User: What chemical problem does this site on the Uma2 family endonuclease from Eubacteriales pose?

Reply: It mixes exposed hydrophobic side chains with charged and polar ones. A binder has to cover the greasy surface without burying polar groups that then lack partners.

User: Here is the target: MALEKKEEWKTIADVEALPEGTRAELIDGEIFYNMAAPTVVHQEIVGFLTRKIGNYIESNNGKCKVYPAPFDVQLSANDKYNLVQPDVTVVCDRDKLSNGKRCIGAPDWVIEVVSPSTENNDYIRKLMKYSMAGVREYWIIDPKNDRIVVYNLEMGLQAGAFDPPKTLKEKVKVNIYPELEIDFSQLEL

And the starting minibinder, two helices joined by an acidic loop: MTKKEKELLEKALEFAREPLIENKEARENSDDDDDDDFYDDDELDELLEEEKERFIENHRRVEEDQ

Modelled complex:
Amino acid sequence: MALEKKEEWKTIADVEALPEGTRAELIDGEIFYNMAAPTVVHQEIVGFLTRKIGNYIESNNGKCKVYPAPFDVQLSANDKYNLVQPDVTVVCDRDKLSNGKRCIGAPDWVIEVVSPSTENNDYIRKLMKYSMAGVREYWIIDPKNDRIVVYNLEMGLQAGAFDPPKTLKEKVKVNIYPELEIDFSQLEL
Amino acid sequence: MTKKEKELLEKALEFAREPLIENKEARENSDDDDDDDFYDDDELDELLEEEKERFIENHRRVEEDQ
Repeated sequence: MALEKKEEWKTIADVEALPEGTRAELIDGEIFYNMAAPTVVHQEIVGFLTRKIGNYIESNNGKCKVYPAPFDVQLSANDKYNLVQPDVTVVCDRDKLSNGKRCIGAPDWVIEVVSPSTENNDYIRKLMKYSMAGVREYWIIDPKNDRIVVYNLEMGLQAGAFDPPKTLKEKVKVNIYPELEIDFSQLEL
Repeated sequence: MTKKEKELLEKALEFAREPLIENKEARENSDDDDDDDFYDDDELDELLEEEKERFIENHRRVEEDQ
């Protein structure tokens, strides 16, 4: 009957009830399990970015924090249907970290490194979620396709909101940090 | 959802489309026969509409929870 059409939406409580060590994201009430270990390439990219961003913040006495995955982000305190684990997260409003457990509220900068199992989530779902939540900058790094897509989300998505894609051998400017440039030619894959 | 929020959502979907089309073209130009997990234009349109509908449902549920 028509009542069977309602899909049960999962919440953060459902994710927290999973066995310890389970790696999962919750997006619009649907749990996405990450069953495969990250590849060497994935880990090289995440480690490289964490180091470069962390060094920049420290050298400039910045207040921001950078976290590699696993690191939970609840984009809005009012939204129990979403809990993401971005590959790299930059948070400049320390009050969003005050609970000591996760980021509650939109990070300033989020970076996702695409794997075969996450392509739709990274390119579609997360772009929508980050744009609407108030994330200021979103990067999709797609090593399979040798592509870095940068979205400048300041003041929402407007015409010309992102640069043409770069390759993993190019220098990429960071919109929220005008003096920071990530030189991917330094990354040996 | 407000009119501004709907406009932002439509722009996000529009921006999501371009890199997915580029990924499809890269696969089709490859000598690799493993392209059955990539969608054609009609499948991409359907996917984007399904994701839009799910996003709108999430927004509605969050509003109802408050």

What is the evidence based on?

Reply: All structures and outcomes are computed rather than measured, with each effect drawn from comparing modelled complexes. Every round mutates the binder and is judged against the best design so far.

User: What does Glu22→Lys do in the first helix?

Reply: Predicted affinity is essentially unchanged. Glu22 forms a salt bridge with target Arg147, whereas lysine only grazes it. That ion pair seems to contribute little, and the mutation is not kept.

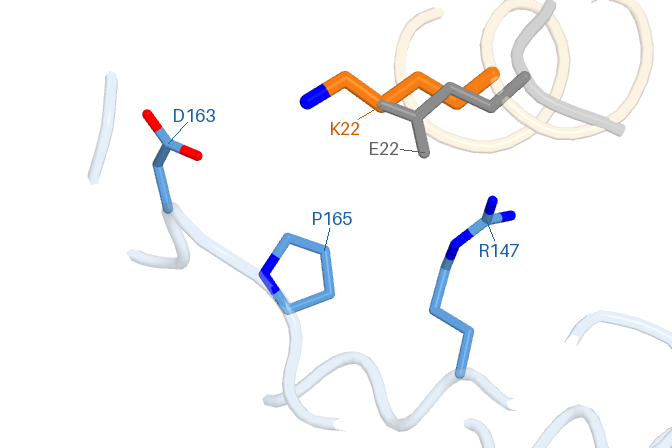
Glu22→Lys near target Arg147, Asp163 and Pro165, with the old side chain gray, the new one orange and target residues blue. The close-ups each come from a single predicted structure, whose polar contacts are dashed; the text goes by what most predictions agree on, which may be fewer bonds.

User: And Ala16→Tyr, in the same helix?

Reply: It is predicted to impair binding severely. Alanine rests against target Ile124. Tyrosine reaches target Leu127, Met128 and Ser131 and makes hydrogen bonds, but the binder shifts, and its Glu5 and Leu8 lose target Met132. The ring probably needs more room than the original pose allows.

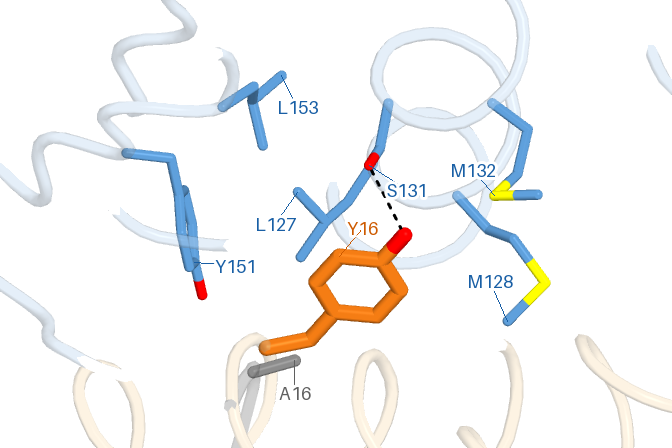
Ala16→Tyr near target Leu127, Met128 and Ser131, with the old binder laid onto the new pose.

User: What about Leu20→Asn, one turn along?

Reply: The design ranks lower. Leucine nestles against target Glu119, Tyr123 and Ile124, while asparagine finds no lasting partner. A polar amide is likely a poor cover for this largely hydrophobic patch.

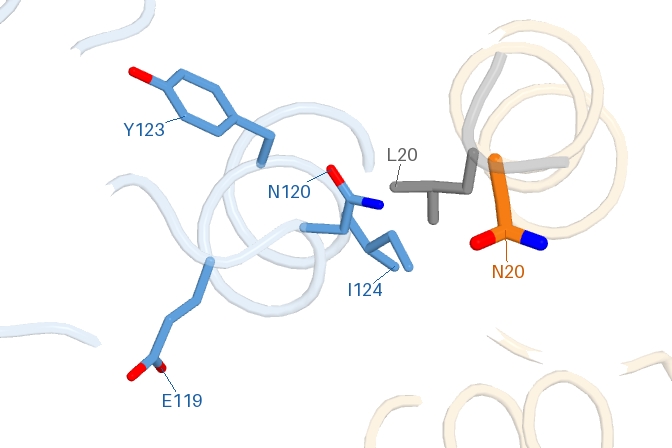
Leu20→Asn beside target Glu119, Asn120, Tyr123 and Ile124.

User: How does Arg27→Gln + Glu57→Lys fare, with one mutation in each helix?

Reply: Predicted affinity decreases. Glutamine removes a positive charge near target Lys144, which might seem helpful, but Lys57 gives up the glutamate's contact with target Trp9. Binder Arg54 also leaves Trp9 and approaches the like-charged target Arg125. Neither mutation can be blamed alone.

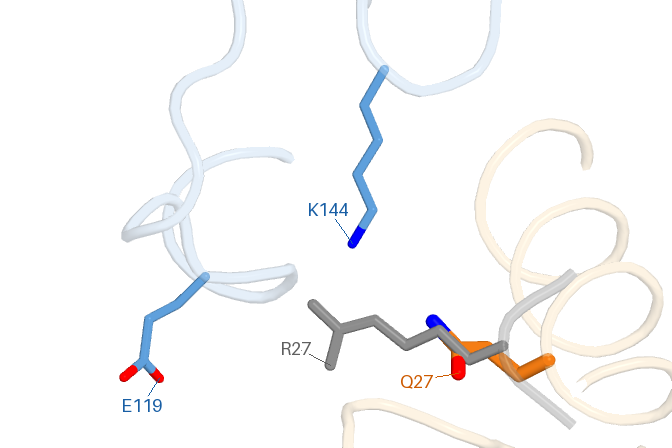
Arg27→Gln with target Glu119 and Lys144.

User: What happens with Leu8→Gly, early in the first helix?

Reply: The ranking hardly moves. Leucine touches target Met132, Gly156 and Leu157, and glycine only brushes Met132. The contacts do not explain why this loss is tolerated. Leu8 stays.

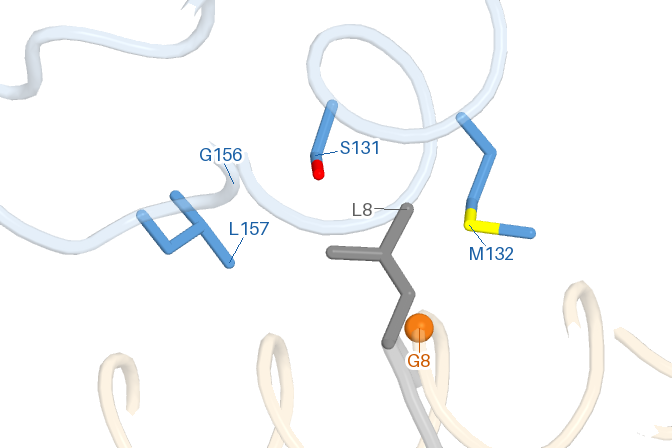
Leu8→Gly near target Ser131, Met132, Gly156 and Leu157.

User: And Lys11→Asn + Leu20→Phe, both in that helix?

Reply: Together they are predicted to weaken binding. Asn11 largely loses the lysine's contact with target Leu157. Phe20 keeps target Ile124 and gains Asn120, but loses Glu119 and Tyr123. The flat ring may fit less well than leucine, though its effect is not isolated.

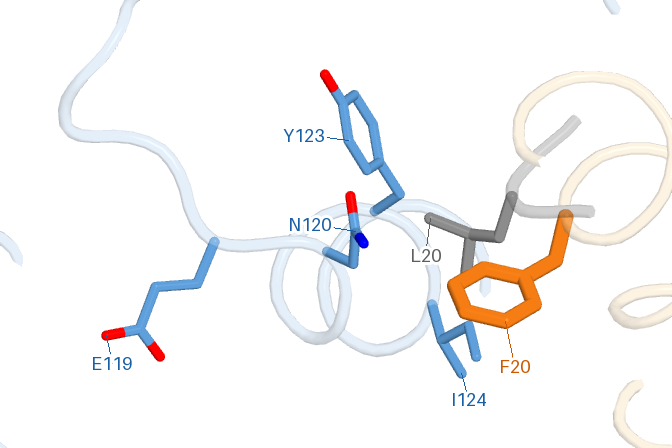
Leu20→Phe with target Glu119, Asn120, Tyr123 and Ile124.

User: What does Asn23→Phe do, further along?

Reply: It ranks about level. Asparagine hydrogen-bonds to target Glu119, Asp142, Asn145 and Arg147, while phenylalanine lies against target Tyr123 and Asp142. Packing may compensate for the lost bonds. The starting design remains the best design so far.

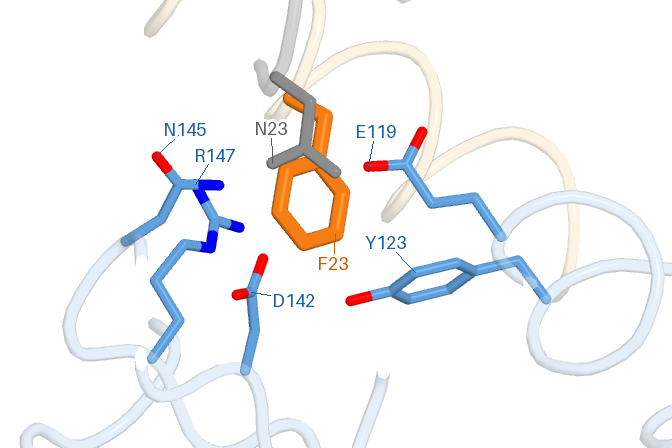
Asn23→Phe among target Glu119, Tyr123, Asp142, Asn145 and Arg147.

User: How about Asp33→Leu + Asn58→Thr, in the loop and the second helix?

Reply: This pair is predicted to improve binding and becomes the best design so far. Neither residue at position 33 holds a contact with the target. Asn58 touches target Trp9 and Asp28 and hydrogen-bonds to Asp79 and Lys129; threonine instead hydrogen-bonds to Trp9 and sits against Asp28 and Tyr81. Its hydroxyl and methyl may suit these aromatic neighbors. However, binder Leu8 also gains a backbone hydrogen bond with target Gly160, and neither mutation can take sole credit.

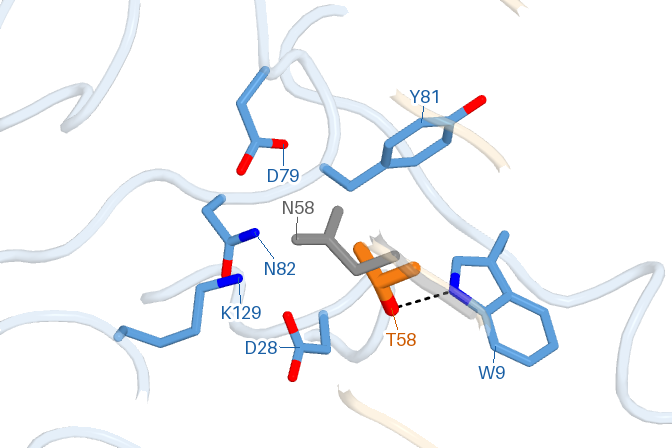
Asn58→Thr with target Trp9, Asp28, Asp79, Tyr81 and Lys129.

User: On that design, what does Leu20→Ala do?

Reply: Predicted affinity decreases sharply. Leucine contacts target Tyr123 and Ile124, and alanine holds neither. Taken with the earlier substitutions, this suggests that the position needs enough hydrophobic bulk, perhaps of a particular shape.

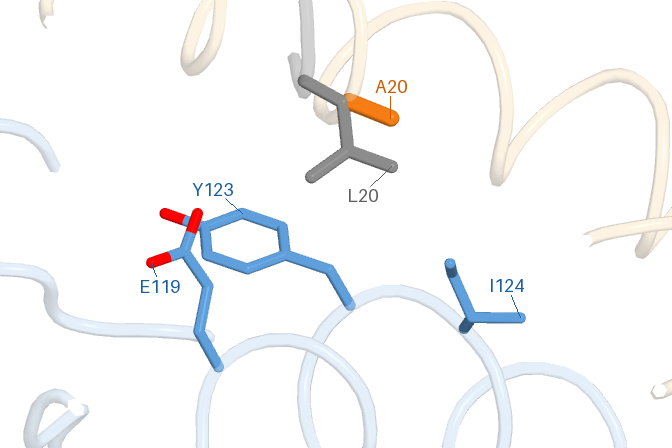
Leu20→Ala beside target Glu119, Tyr123 and Ile124.

User: And Tyr39→Phe + Leu47→Asn, in the loop and the second helix?

Reply: No clear change in binding is predicted. Removing the tyrosine hydroxyl costs a hydrogen bond to target Asn120. Position 47 trades its contact with target Ile124 for a hydrogen bond to that same Asn120, so the effects may offset each other. The pair is not carried forward.

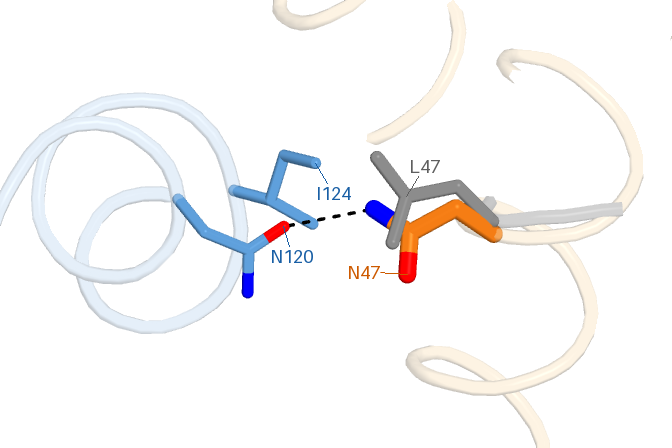
Leu47→Asn near target Asn120 and Ile124.

User: What about Asp65→Glu, at the end of the second helix?

Reply: Predicted affinity stays about the same. Both acids form a salt bridge with target Lys80 and a hydrogen bond with target Tyr81. The longer glutamate also leans on Tyr81, to no evident benefit, so Asp65 remains.

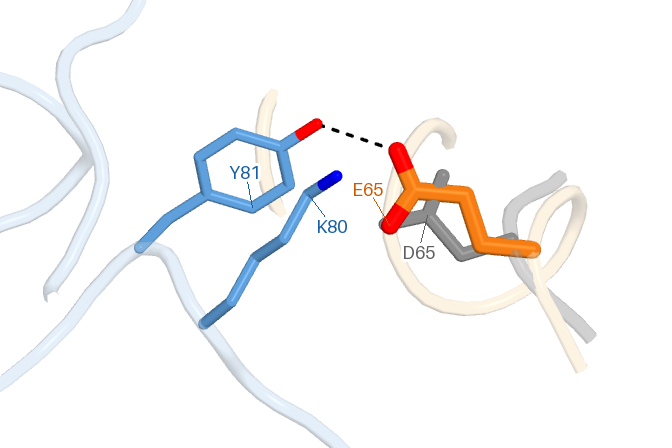
Asp65→Glu with target Lys80 and Tyr81.

User: How does Ala16→Glu turn out?

Reply: It ranks far lower. Alanine now only skims target Tyr123, Leu127 and Tyr151. Glutamate presses against target Ile124, Arg125 and Leu127 and hydrogen-bonds to the Met128 backbone, while binder Leu8 loses its hold on target Gly160. As with tyrosine, crowding is the likely cause, perhaps compounded by a charge in greasy surroundings.

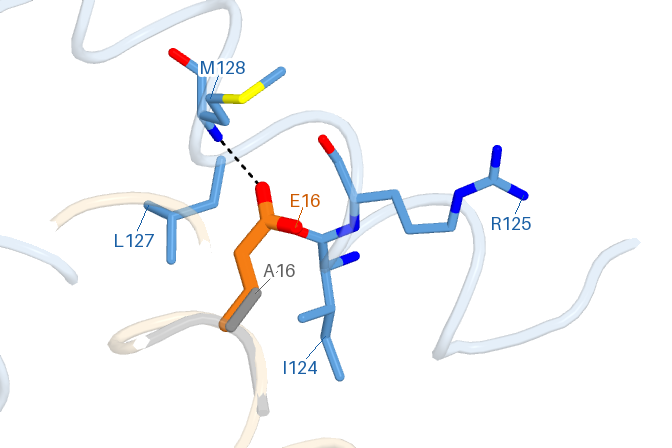
Ala16→Glu near target Ile124, Arg125, Leu127 and Met128, with the old binder laid onto the new pose.

User: And Pro19→Ser, within the first helix?

Reply: Serine is predicted to strengthen binding, making this the best design so far. Proline touches target Tyr123 and Val149, and serine keeps only Tyr123. Elsewhere, binder Leu8, Ala12 and Phe15 gain packing against target Ser131, Leu127 and Tyr151, respectively, although Phe15 loses a backbone hydrogen bond. Proline lacks the backbone NH that a helix uses, so replacing it may let this helix settle better.

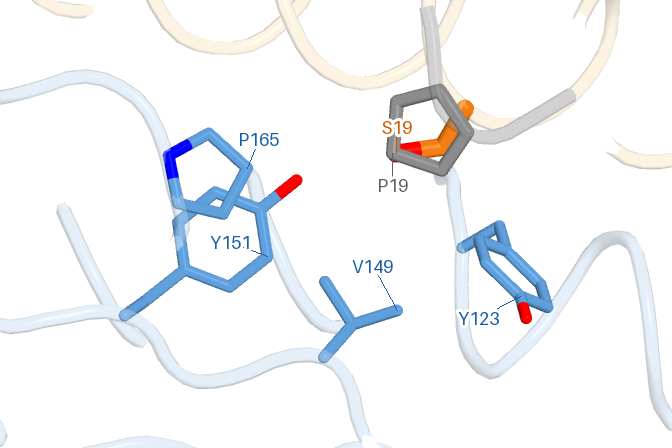
Pro19→Ser with target Tyr123, Val149, Tyr151 and Pro165.

User: What does Met1→Leu do at the N-terminus?

Reply: It is predicted to impair binding, so Met1 stays. Either residue makes only glancing contact with target Met132, which does not explain the result. Nearby, binder Lys4 and Glu7 lose target Gly160, hinting that the start of the helix sits differently.

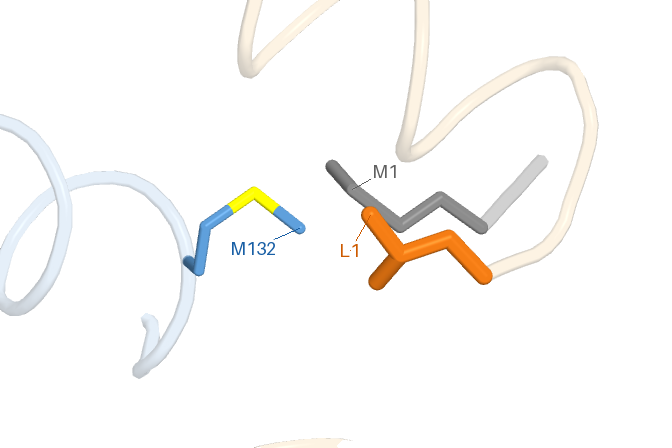
Met1→Leu near target Met132.

User: And Phe55→Ile + Glu57→Leu, in the second helix?

Reply: A large drop in affinity is predicted. Phenylalanine spans target Met128, Lys129 and Met132, whereas isoleucine reaches only Met128. Position 57 contacts target Trp9 either way. Losing the broad ring is the likelier cause, but the two mutations are not separated.

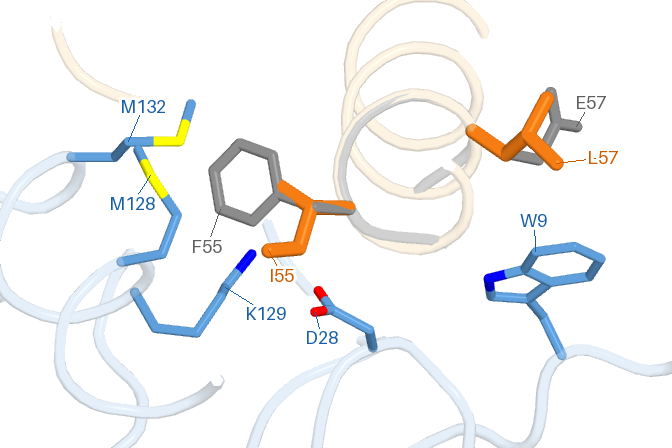
Phe55→Ile + Glu57→Leu with target Trp9, Asp28, Met128, Lys129 and Met132.

User: Which design is best overall?

Reply: The one carrying Pro19→Ser + Asp33→Leu + Asn58→Thr. It ranks higher than the start, and its interface is predicted with confidence.

Its sequence is: MTKKEKELLEKALEFARESLIENKEARENSDDLDDDDFYDDDELDELLEEEKERFIETHRRVEEDQ

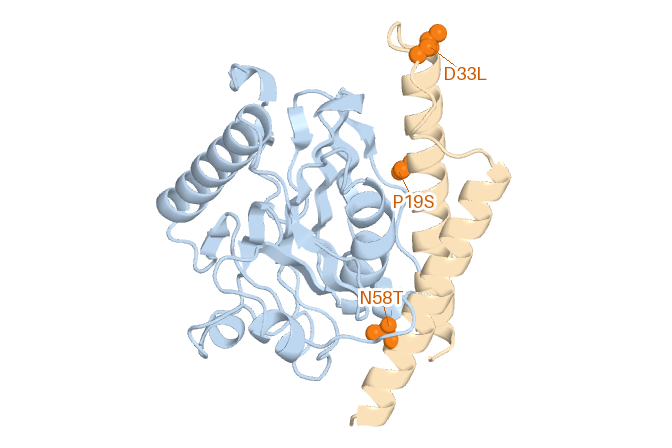
The whole final complex, with the target pale blue, the binder pale orange and side chains that differ from the start as orange spheres.

User: So what does this target want from a binder?

Reply: The predictions favor two helices covering the target's hydrophobic stripe of Tyr123, Ile124, Met128 and Met132. On the binder, that means a small alanine at 16, leucine at 20 and probably a broad aromatic ring at 55. They prefer serine to proline at 19. Threonine at 58, beside target Trp9 and Tyr81, is favored together with leucine at 33.

Binder Leu8 and Phe15 also touch the target loop around Phe162, although Leu8 appears dispensable in the starting design. Positions 22 and 23 tolerate different chemistry, and either acid serves at 65.

The predictions argue against bulky or charged residues at 16, small or polar ones at 20, and leucine at 1. They also warn against counting on extra contacts from a side chain that unseats the rest of the helix.